Engineer: The target is a SnoaL-like domain-containing protein from Alphaproteobacteria, possibly one domain of it: MDNAERMAIARACVDTSNDHDVDRIATMLAPDVAYRSSGVGAHDGAEAILAMNQVFFADYPDVCCDPENSRSIPDDEVEFDFTITLAGASHRGVERVFVGDNGRITRVEVER

The starting antibody Fv, numbered sequentially along each chain, is: VH: QVQLKQSDAELVKPGASVKISCKASGYIFTRGNMHWVKQKPEQGLDWIGYINILTGKQKYNEKFKDKVTLTADKSSSTASMHLNSLTSEDSAVYFCKRMGIDTVYWGQGTTLTVSS VL: DILMTQSHKFMSTSVGDRVSITCKASQDILPLLAWYQQKPGRSPKVLIYSASTRATGVPDRFTGSGSGTDFTLTISNVQSEDLTDYFCQQFISTHETFGVGTKLELK

In silico complex, binder last:
């Protein structure tokens, strides 16, 4: 899998998240995916991330993430800046998405 | 075991409305979405839309936006699809489905026949 | 909308043969494609996730391959119960789209 494909997978995941389509997000994740976020903490496994996302979208029904400046970095990593709207307020951050050779997301890191 | 049990086949007249239900069991109903799909004989499948059970958020295929309304009743673990202003073009088998980890659960299908 | 095309509506085969069913996407869908089997009067059954990952309980004679726009489901050592309908679906978009299907028939 090349870097352009990894960037496309990361973008598809953001677009799916902006639809709050939690089940489709789960289909993009490796079963043992690791999630690390300064905002919502550490979650391990696709089931835990699905449960966390469902609660997050219930708490923030208008949440939308706007990615920009996507870039490929070494070790199967895609990094992008984002602006996220939470309860009408904007926050900026950086997200890193790690995509395995089979196209499944293996790790997500969020700093905001 | 995860099960999606759909309501019985319907025979209705043009211009009527119908509600197709999908009762879920074997998992936490609010944990995910419910998707709906239309299948006509000898034709492909059309995605209709979904409803997020916990939040109530809905998204529709534009083709069905004025035809279909999706609802969910958390207390009965039942998702429903309401179709209005029925025509013969709405005659099809309708499925509810839920995506799981590395699998997809389908209801058994509900046959809708719109006939004068 | 992402168009999913299966070029053969029907394919003839014999028990014990190897057959390949193709699916083409109108744009790059990465490996985000599923293959389904559907028997008459029944709901679809997922065979392959993410282009090449076999679903639980699916026999190893079913294999999926491809990425981007061109995908293949291969059935080795075809069994009589395999003589039914197969279709693909893209997962890259919330607006799901499906191939119209390929029916395997006895030669």
């Amino acid at each position: 899998m090349d870097n352009a494909e990894r960037m496309a997978i990361a973008r598809a995941c953001v677009d799916t998240s902006n639809d709050h389509d939690v089940d489709r997000i789960a289909t993009m994740l490796a079963p043992d995916v690791a999630y690390r976020s300064s905002g919502v903490g550490a979650h391990d496994g696709a089931e835990a991330i699905l449960a966390m996302n469902q609660v997050f979208f219930a708490d923030y029904p208008d949440v939308c993430c706007d990615p920009e400046n996507s870039r490929s970095i070494p070790d199967d990593e895609v990094e992008f800046d984002f602006t996220i709207t939470l309860a009408g307020a904007s926050h900026r951050g950086v997200e890193r998405v790690f995509v395995g050779d089979n196209g499944r997301i293996t790790r997500v890191e969020v700093e905001r | 075991q995860v099960q999606l049990k759909q309501s019985d086949a319907e025979l209705v007249k043009p211009g009527a409305s119908v509600k197709i239900s999908c009762k879920a069991s074997g998992y936490i109903f609010t944990r995910g979405n419910m998707h709906w799909v239309k299948q006509k004989p000898e034709q492909g499948l059309d995605w209709i839309g979904y409803i997020n059970i916990l939040t109530g958020k809905q998204k529709y295929n534009e083709k069905f936006k004025d035809k279909v309304t999706l609802t969910a009743d958390k207390s009965s673990s039942t998702a429903s699809m309401h179709l209005n202003s029925l025509t013969s073009e709405d005659s099809a088998v309708y499925f509810c489905k839920r995506m799981g980890i590395d699998t997809v659960y389908w209801g058994q299908g509900t046959t809708l026949t719109v006939s004068s | 909308d992402i168009l999913m095309t299966q070029s053969h509506k029907f394919m003839s085969t014999s028990v014990g043969d190897r057959v390949s069913i193709t699916c083409k996407a109108s744009q790059d869908i990465l490996p985000l494609l599923a293959w389904y089997q559907q028997k008459p009067g029944r709901s679809p059954k997922v065979l392959i996730y993410s282009a090449s990952t076999r679903a639980t309980g699916v026999p190893d004679r079913f294999t999926g391959s491809g990425s981007g726009t061109d995908f293949t489901l291969t059935i080795s050592n075809v069994q009589s119960e395999d003589l039914t309908d197969y279709f693909c679906q893209q997962f890259i978009s919330t607006h799901e789209t499906f191939g119209v299907g390929t029916k395997l028939e006895l030669k």

Analyst: Every structure and binding effect here is computed rather than measured.

Engineer: Heavy-chain Arg98 grazes target Asp23, and Ile101 rests against target Ala46 and Glu47, both from CDR-H3. With p.Arg98His + p.Ile101Trp, is binding tightened or loosened?

Analyst: Greatly loosened, by the look of the prediction. The candidate has no reliable placement on the target. Tryptophan may be too bulky, or the arginine's charge may matter; the pair can't be separated.

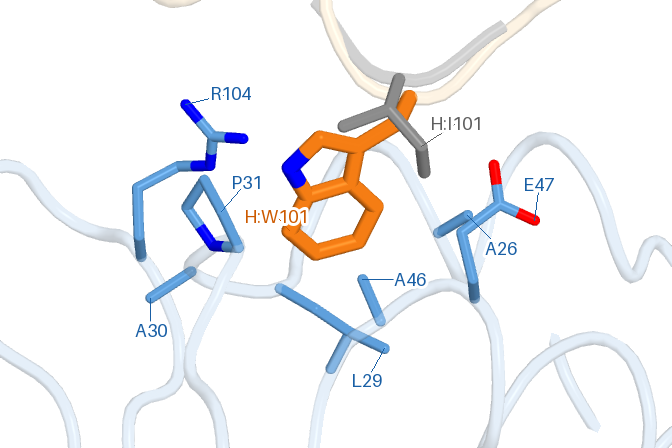
Heavy-chain p.Ile101Trp, overlaid on the earlier pose, with the old side chain gray, the new one orange and target residues, including Pro31, Ala46 and Glu47, blue. Throughout, dashed lines are the polar contacts of just the one model drawn; the discussion ignores those that don't recur across predictions.

Engineer: Light-chain Leu30, in CDR-L1, lies against target Glu5, Ala8 and Ile9. Rank p.Leu30Glu against the working design, still the starting sequence: which binds more strongly?

Analyst: The working design is predicted to, by far. No dependable complex emerges. A carboxylate probably suits neither the greasy helix surface nor the like charge of target Glu5.

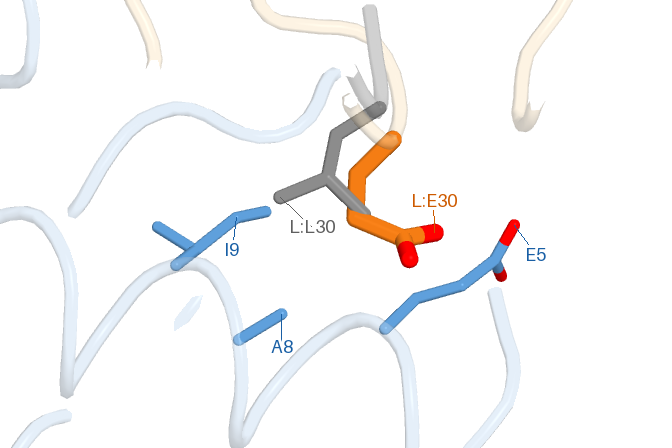
Light-chain p.Leu30Glu with target Glu5, Ala8 and Ile9.

Engineer: Heavy-chain Arg31, in CDR-H1, leans on target Leu50 and Ala51. Light-chain Ile92, in CDR-L3, brushes target Ala12 and Met28. Does heavy-chain p.Arg31Gly + light-chain p.Ile92Trp favour binding or disfavour it?

Analyst: It strongly disfavours predicted binding, and the pose becomes uncertain. Glycine gives up side-chain packing while tryptophan might crowd its neighbours, so either could be responsible.

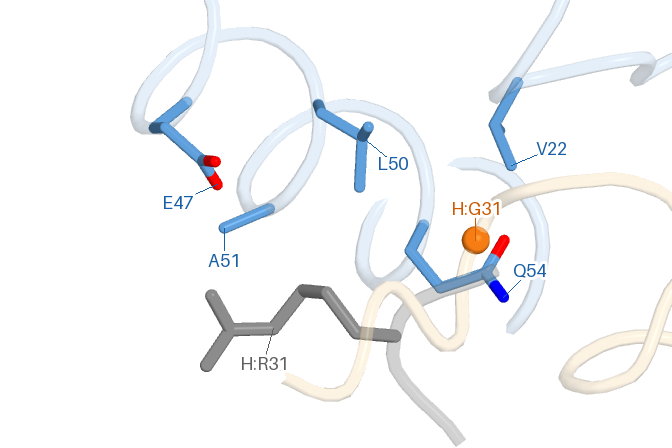
Heavy-chain p.Arg31Gly, overlaid on the earlier pose, with target Leu50, Ala51 and Gln54.

Engineer: Light-chain Ser93, in CDR-L3, makes only glancing contact with target Arg24. Does p.Ser93Gly tighten or loosen binding?

Analyst: It loosens it sharply in the model, leaving no trustworthy pose. So faint a contact doesn't explain that; perhaps glycine makes the loop too flexible.

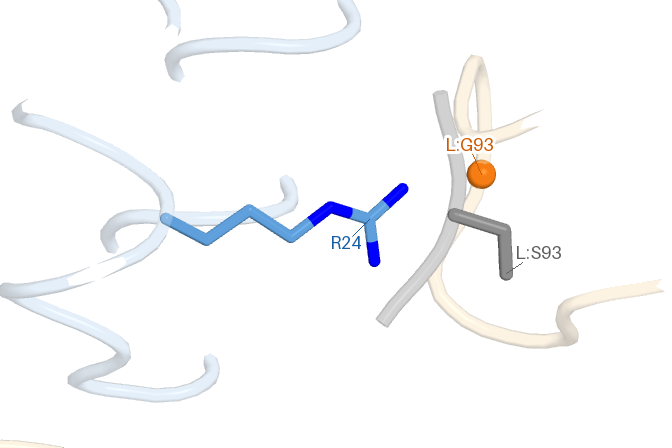
Light-chain p.Ser93Gly with target Arg24.

Engineer: Heavy-chain Thr30, in CDR-H1, has a backbone hydrogen bond with target Gln54. Which binds more strongly, p.Thr30Val or the working design?

Analyst: The working design, by a wide computed margin. The candidate's position is unresolved. Valine has a similar shape and could keep a backbone bond, so the contacts offer no explanation. The hydroxyl may help shape the loop.

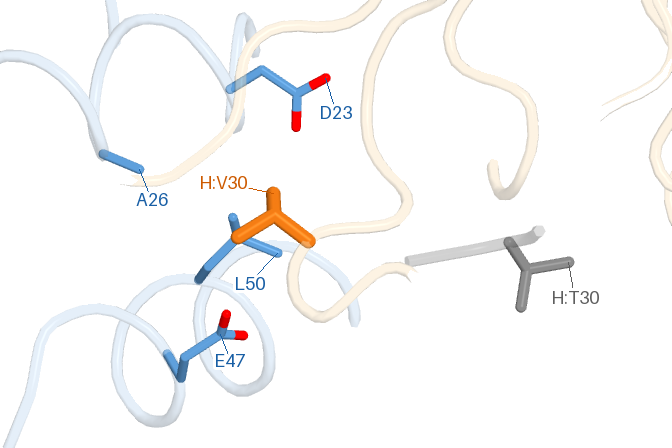
Heavy-chain p.Thr30Val, overlaid on the earlier pose, with target Asp23, Ala26, Glu47 and Leu50.

Engineer: Heavy-chain Arg31 sits against target Leu50 and Ala51, while heavy-chain Asp102, in CDR-H3, forms a salt bridge with target Arg104. Is binding favoured or disfavoured by p.Arg31Lys + p.Asp102Met?

Analyst: Heavily disfavoured, the prediction says, with no credible arrangement. Methionine cannot form the salt bridge, and lysine keeps the charge but lacks arginine's flat guanidinium group. Neither can be singled out.

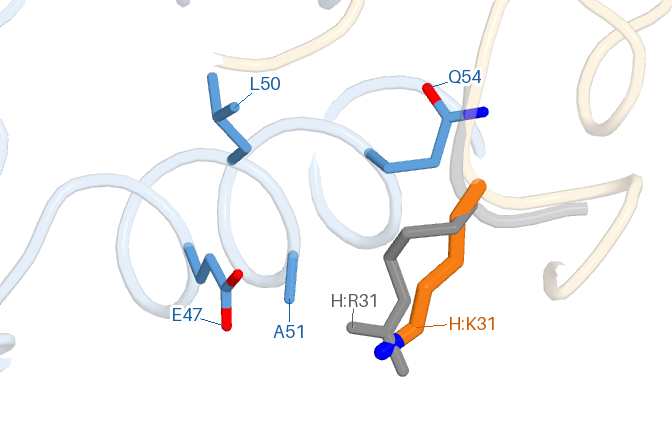
Heavy-chain p.Arg31Lys with target Glu47, Leu50 and Ala51.

Engineer: Take that same heavy-chain arginine against target Leu50 and Ala51. With p.Arg31Asn alone, is binding tighter or looser?

Analyst: Much looser, as modelled, and again no pose is convincing. This isolates the position. I infer that arginine's reach and shape suit this helix, which fits the glycine and lysine candidates too, although both carry other substitutions.

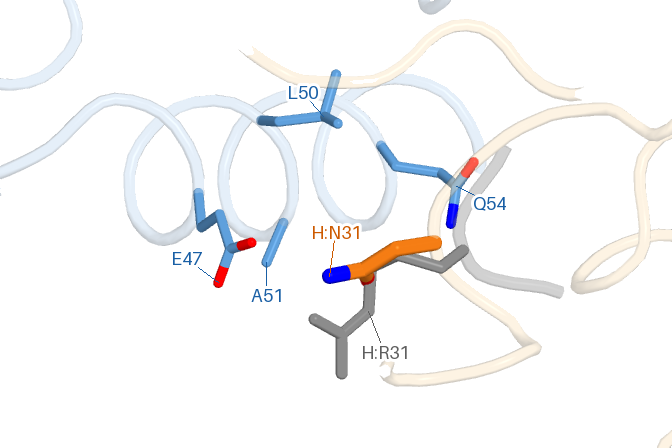
Heavy-chain p.Arg31Asn with target Leu50, Ala51 and Gln54.

Engineer: Heavy-chain Leu54, in CDR-H2, nestles against target Gln54 and Ala58. How does p.Leu54Tyr rank against the working design?

Analyst: The working design is expected to bind far more strongly. The candidate finds no clear position, possibly because a long, rigid ring fits poorly where leucine meets the helix.

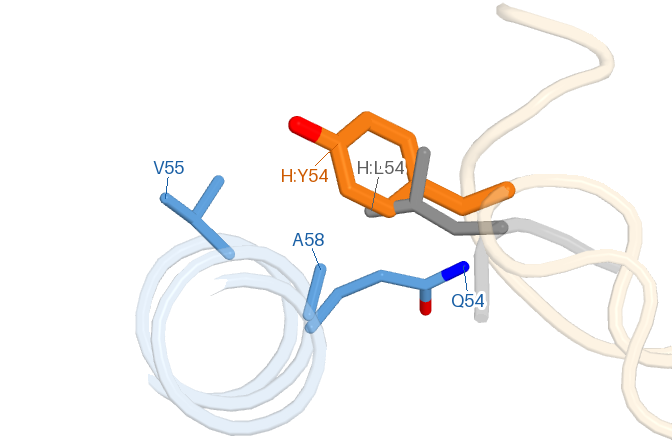
Heavy-chain p.Leu54Tyr with target Gln54, Val55 and Ala58.

Engineer: Heavy-chain Asn33, in CDR-H1, hydrogen-bonds to target Asp21 and lies against target Asp23, bonding to it through the backbone. Does p.Asn33Arg favour binding or disfavour it?

Analyst: It greatly disfavours computed binding, and the complex is ill defined. Nearby aspartates might attract arginine, but its long, charged side chain may be unable to find a suitable position there.

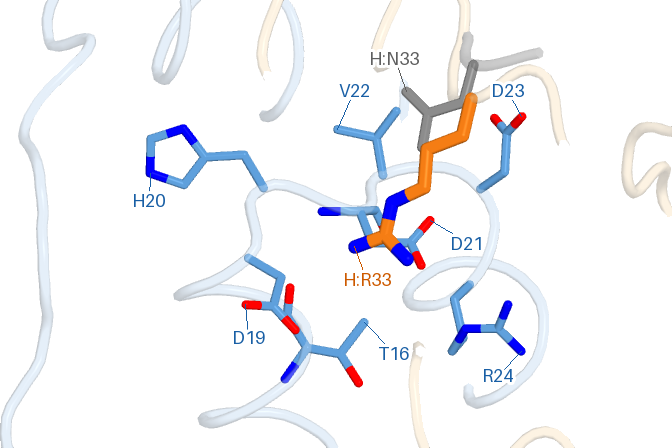
Heavy-chain p.Asn33Arg, overlaid on the earlier pose, with target Asp21, Val22 and Asp23.

Engineer: Heavy-chain Met99, in CDR-H3, spans target Asp23, Arg24 and Thr27. With p.Met99Ile, is binding tightened or loosened?

Analyst: Tightened, according to the prediction, so this becomes the working design. Ile99 contacts only target Asp23, but its surroundings shift. Heavy-chain His35 gains a hydrogen bond to target Asp23, heavy-chain Asp102 meets target Pro31, and light-chain Leu32 meets target Met28. Heavy-chain Tyr50 and Asn52 lose hydrogen bonds to the target backbone at Asp19 and His20, and heavy-chain Leu54 leaves target Ala58. The compact, branched side chain may let the antibody settle into a better fit.

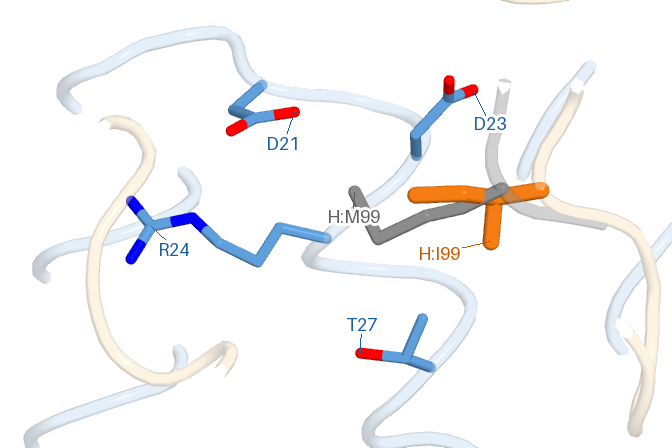
Heavy-chain p.Met99Ile with target Asp23, Arg24 and Thr27.

Engineer: Heavy-chain Asp102 now touches target Pro31 and keeps its salt bridge with target Arg104. Rank p.Asp102Asn against the working design.

Analyst: They look equivalent in the model, so aspartate stays. Asn102 still touches target Pro31 and hydrogen-bonds to target Arg104. A polar partner seems sufficient without the charge, a role the earlier methionine could not fill.

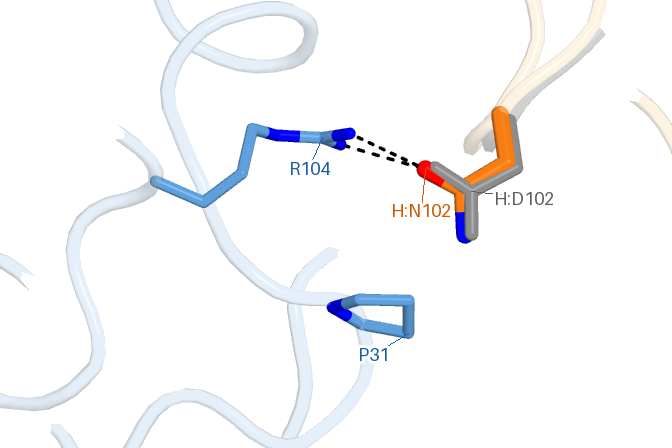
Heavy-chain p.Asp102Asn with target Pro31 and Arg104.

Engineer: Heavy-chain Ile101 now fits against target Pro31, Ala46 and Glu47. Does p.Ile101Val favour binding or disfavour it?

Analyst: It disfavours predicted binding, so isoleucine stays. Valine keeps target Ala46 and Glu47 but loses Pro31. Heavy-chain Gly32 also loses its backbone hydrogen bond with target Gln54, while heavy-chain Leu54 regains target Ala58. Isoleucine's extra carbon probably fills a space that tryptophan may overfill.

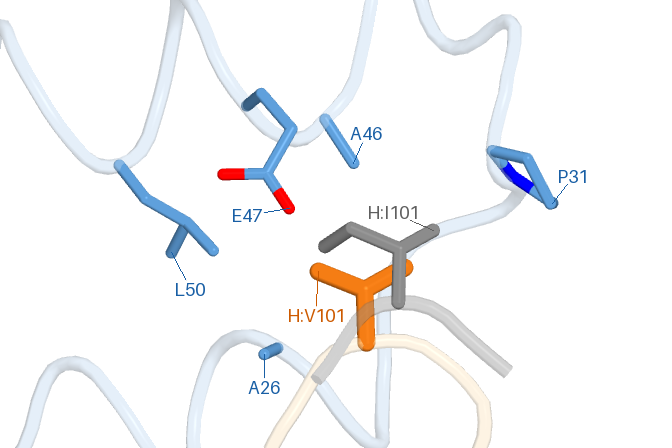
Heavy-chain p.Ile101Val with target Pro31, Ala46 and Glu47.

Engineer: In the working design, heavy-chain Asn33 keeps its packing and backbone bond with target Asp23, but no longer bonds to target Asp21. Does p.Asn33Phe tighten binding or loosen it?

Analyst: It tightens modelled binding and is carried forward. Phe33 preserves the backbone bond and covers target Asp21, Val22 and Asp23, while heavy-chain Leu54 picks up target Val55. A flat, neutral ring apparently suits this stretch better than small asparagine or flexible, charged arginine, though the arginine candidate has a different background.

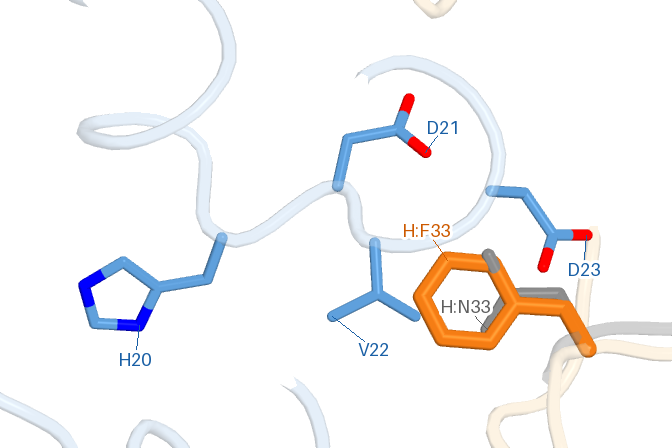
Heavy-chain p.Asn33Phe with target Asp21, Val22 and Asp23.

Engineer: Light-chain Leu32, in CDR-L1, touches target Met28, and light-chain Thr94, in CDR-L3, hydrogen-bonds to target Asp21. Which binds more strongly, p.Leu32Phe + p.Thr94Ser or the working design?

Analyst: The candidate appears stronger in the prediction, and both substitutions are kept. Phe32 reaches target Ile9 as well as Met28, while Ser94 loses the hydrogen bond and just skims target Asp21 and Arg24. Broader hydrophobic packing is a plausible reason, but neither substitution is assessed alone.

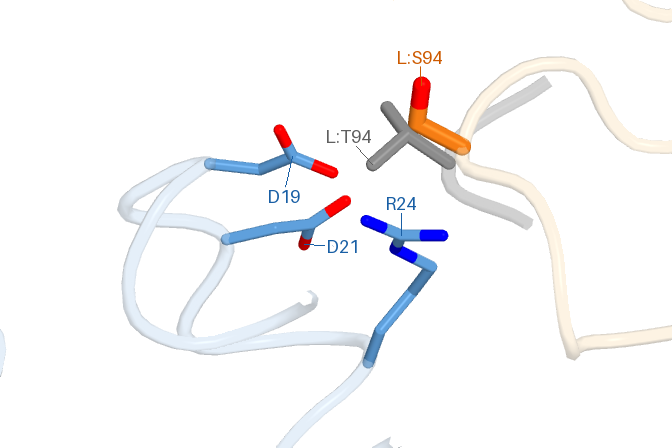
Light-chain p.Thr94Ser with target Asp19, Asp21 and Arg24.

Engineer: In CDR-H1, heavy-chain Gly32 bonds through its backbone to target Gln54, and His35 hydrogen-bonds to target Asp23. Does p.Gly32Leu + p.His35Asn favour binding or disfavour it?

Analyst: It severely disfavours predicted binding, with no reliable complex, so neither is kept. Leucine may crowd the loop, or asparagine may fall short of the aspartate; their effects can't be told apart.

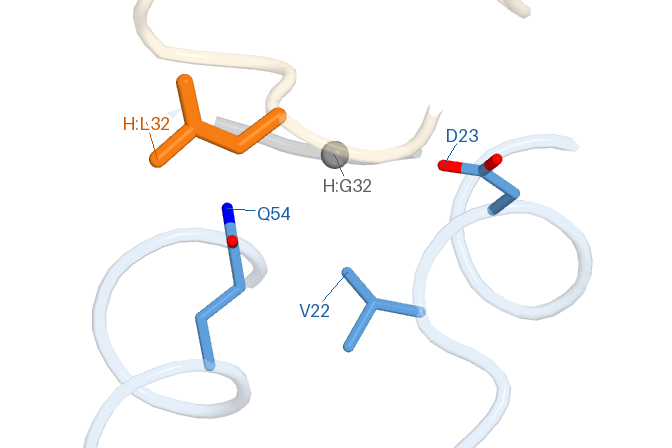
Heavy-chain p.Gly32Leu with target Val22, Asp23 and Gln54.

Engineer: Which design is best overall?

Analyst: The one with heavy-chain p.Asn33Phe + p.Met99Ile and light-chain p.Leu32Phe + p.Thr94Ser. It is predicted to bind far better than the start, with a confidently modelled interface. Its sequence is: VH: QVQLKQSDAELVKPGASVKISCKASGYIFTRGFMHWVKQKPEQGLDWIGYINILTGKQKYNEKFKDKVTLTADKSSSTASMHLNSLTSEDSAVYFCKRIGIDTVYWGQGTTLTVSS VL: DILMTQSHKFMSTSVGDRVSITCKASQDILPFLAWYQQKPGRSPKVLIYSASTRATGVPDRFTGSGSGTDFTLTISNVQSEDLTDYFCQQFISSHETFGVGTKLELK

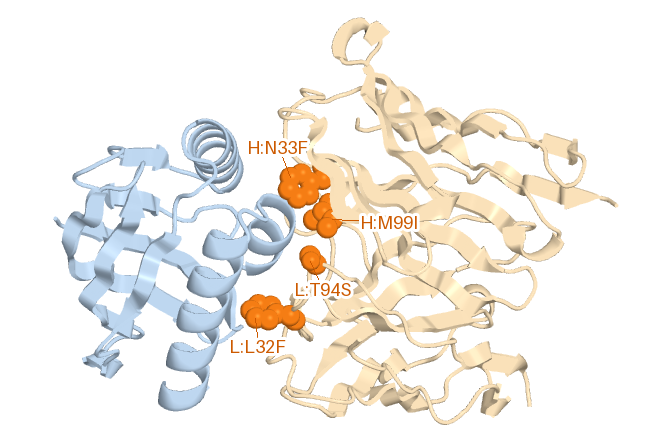
The whole final complex, with the target pale blue, the binder pale orange and side chains that differ from the start as orange spheres.

Engineer: What does this target want from a binder?

Analyst: The predictions favour closely fitted packing supported by hydrogen bonds. Target Asp21 to Asp23 suits an aromatic ring at heavy-chain 33 and a compact, branched residue at 99, with heavy-chain His35 bonding to the Asp23. Target Gln54 bonds with the backbone of heavy-chain Thr30 and Gly32 and with Asn52, while heavy-chain Arg31 and Leu54 lie along the same helix.

Target Pro31, Ala46 and Glu47 prefer isoleucine to valine at heavy-chain 101, and target Arg104 accepts aspartate or asparagine at heavy-chain 102. Target Ala8, Ile9 and Met28 suit hydrophobic partners such as light-chain Leu30 and Phe32.

The predictions argue against glutamate at light-chain 30, glycine at light-chain 93 and, in the heavy chain, valine at 30, asparagine at 31, arginine at 33 and tyrosine at 54. Those all come from the starting background and give no reliable pose, so the reasons behind them remain tentative.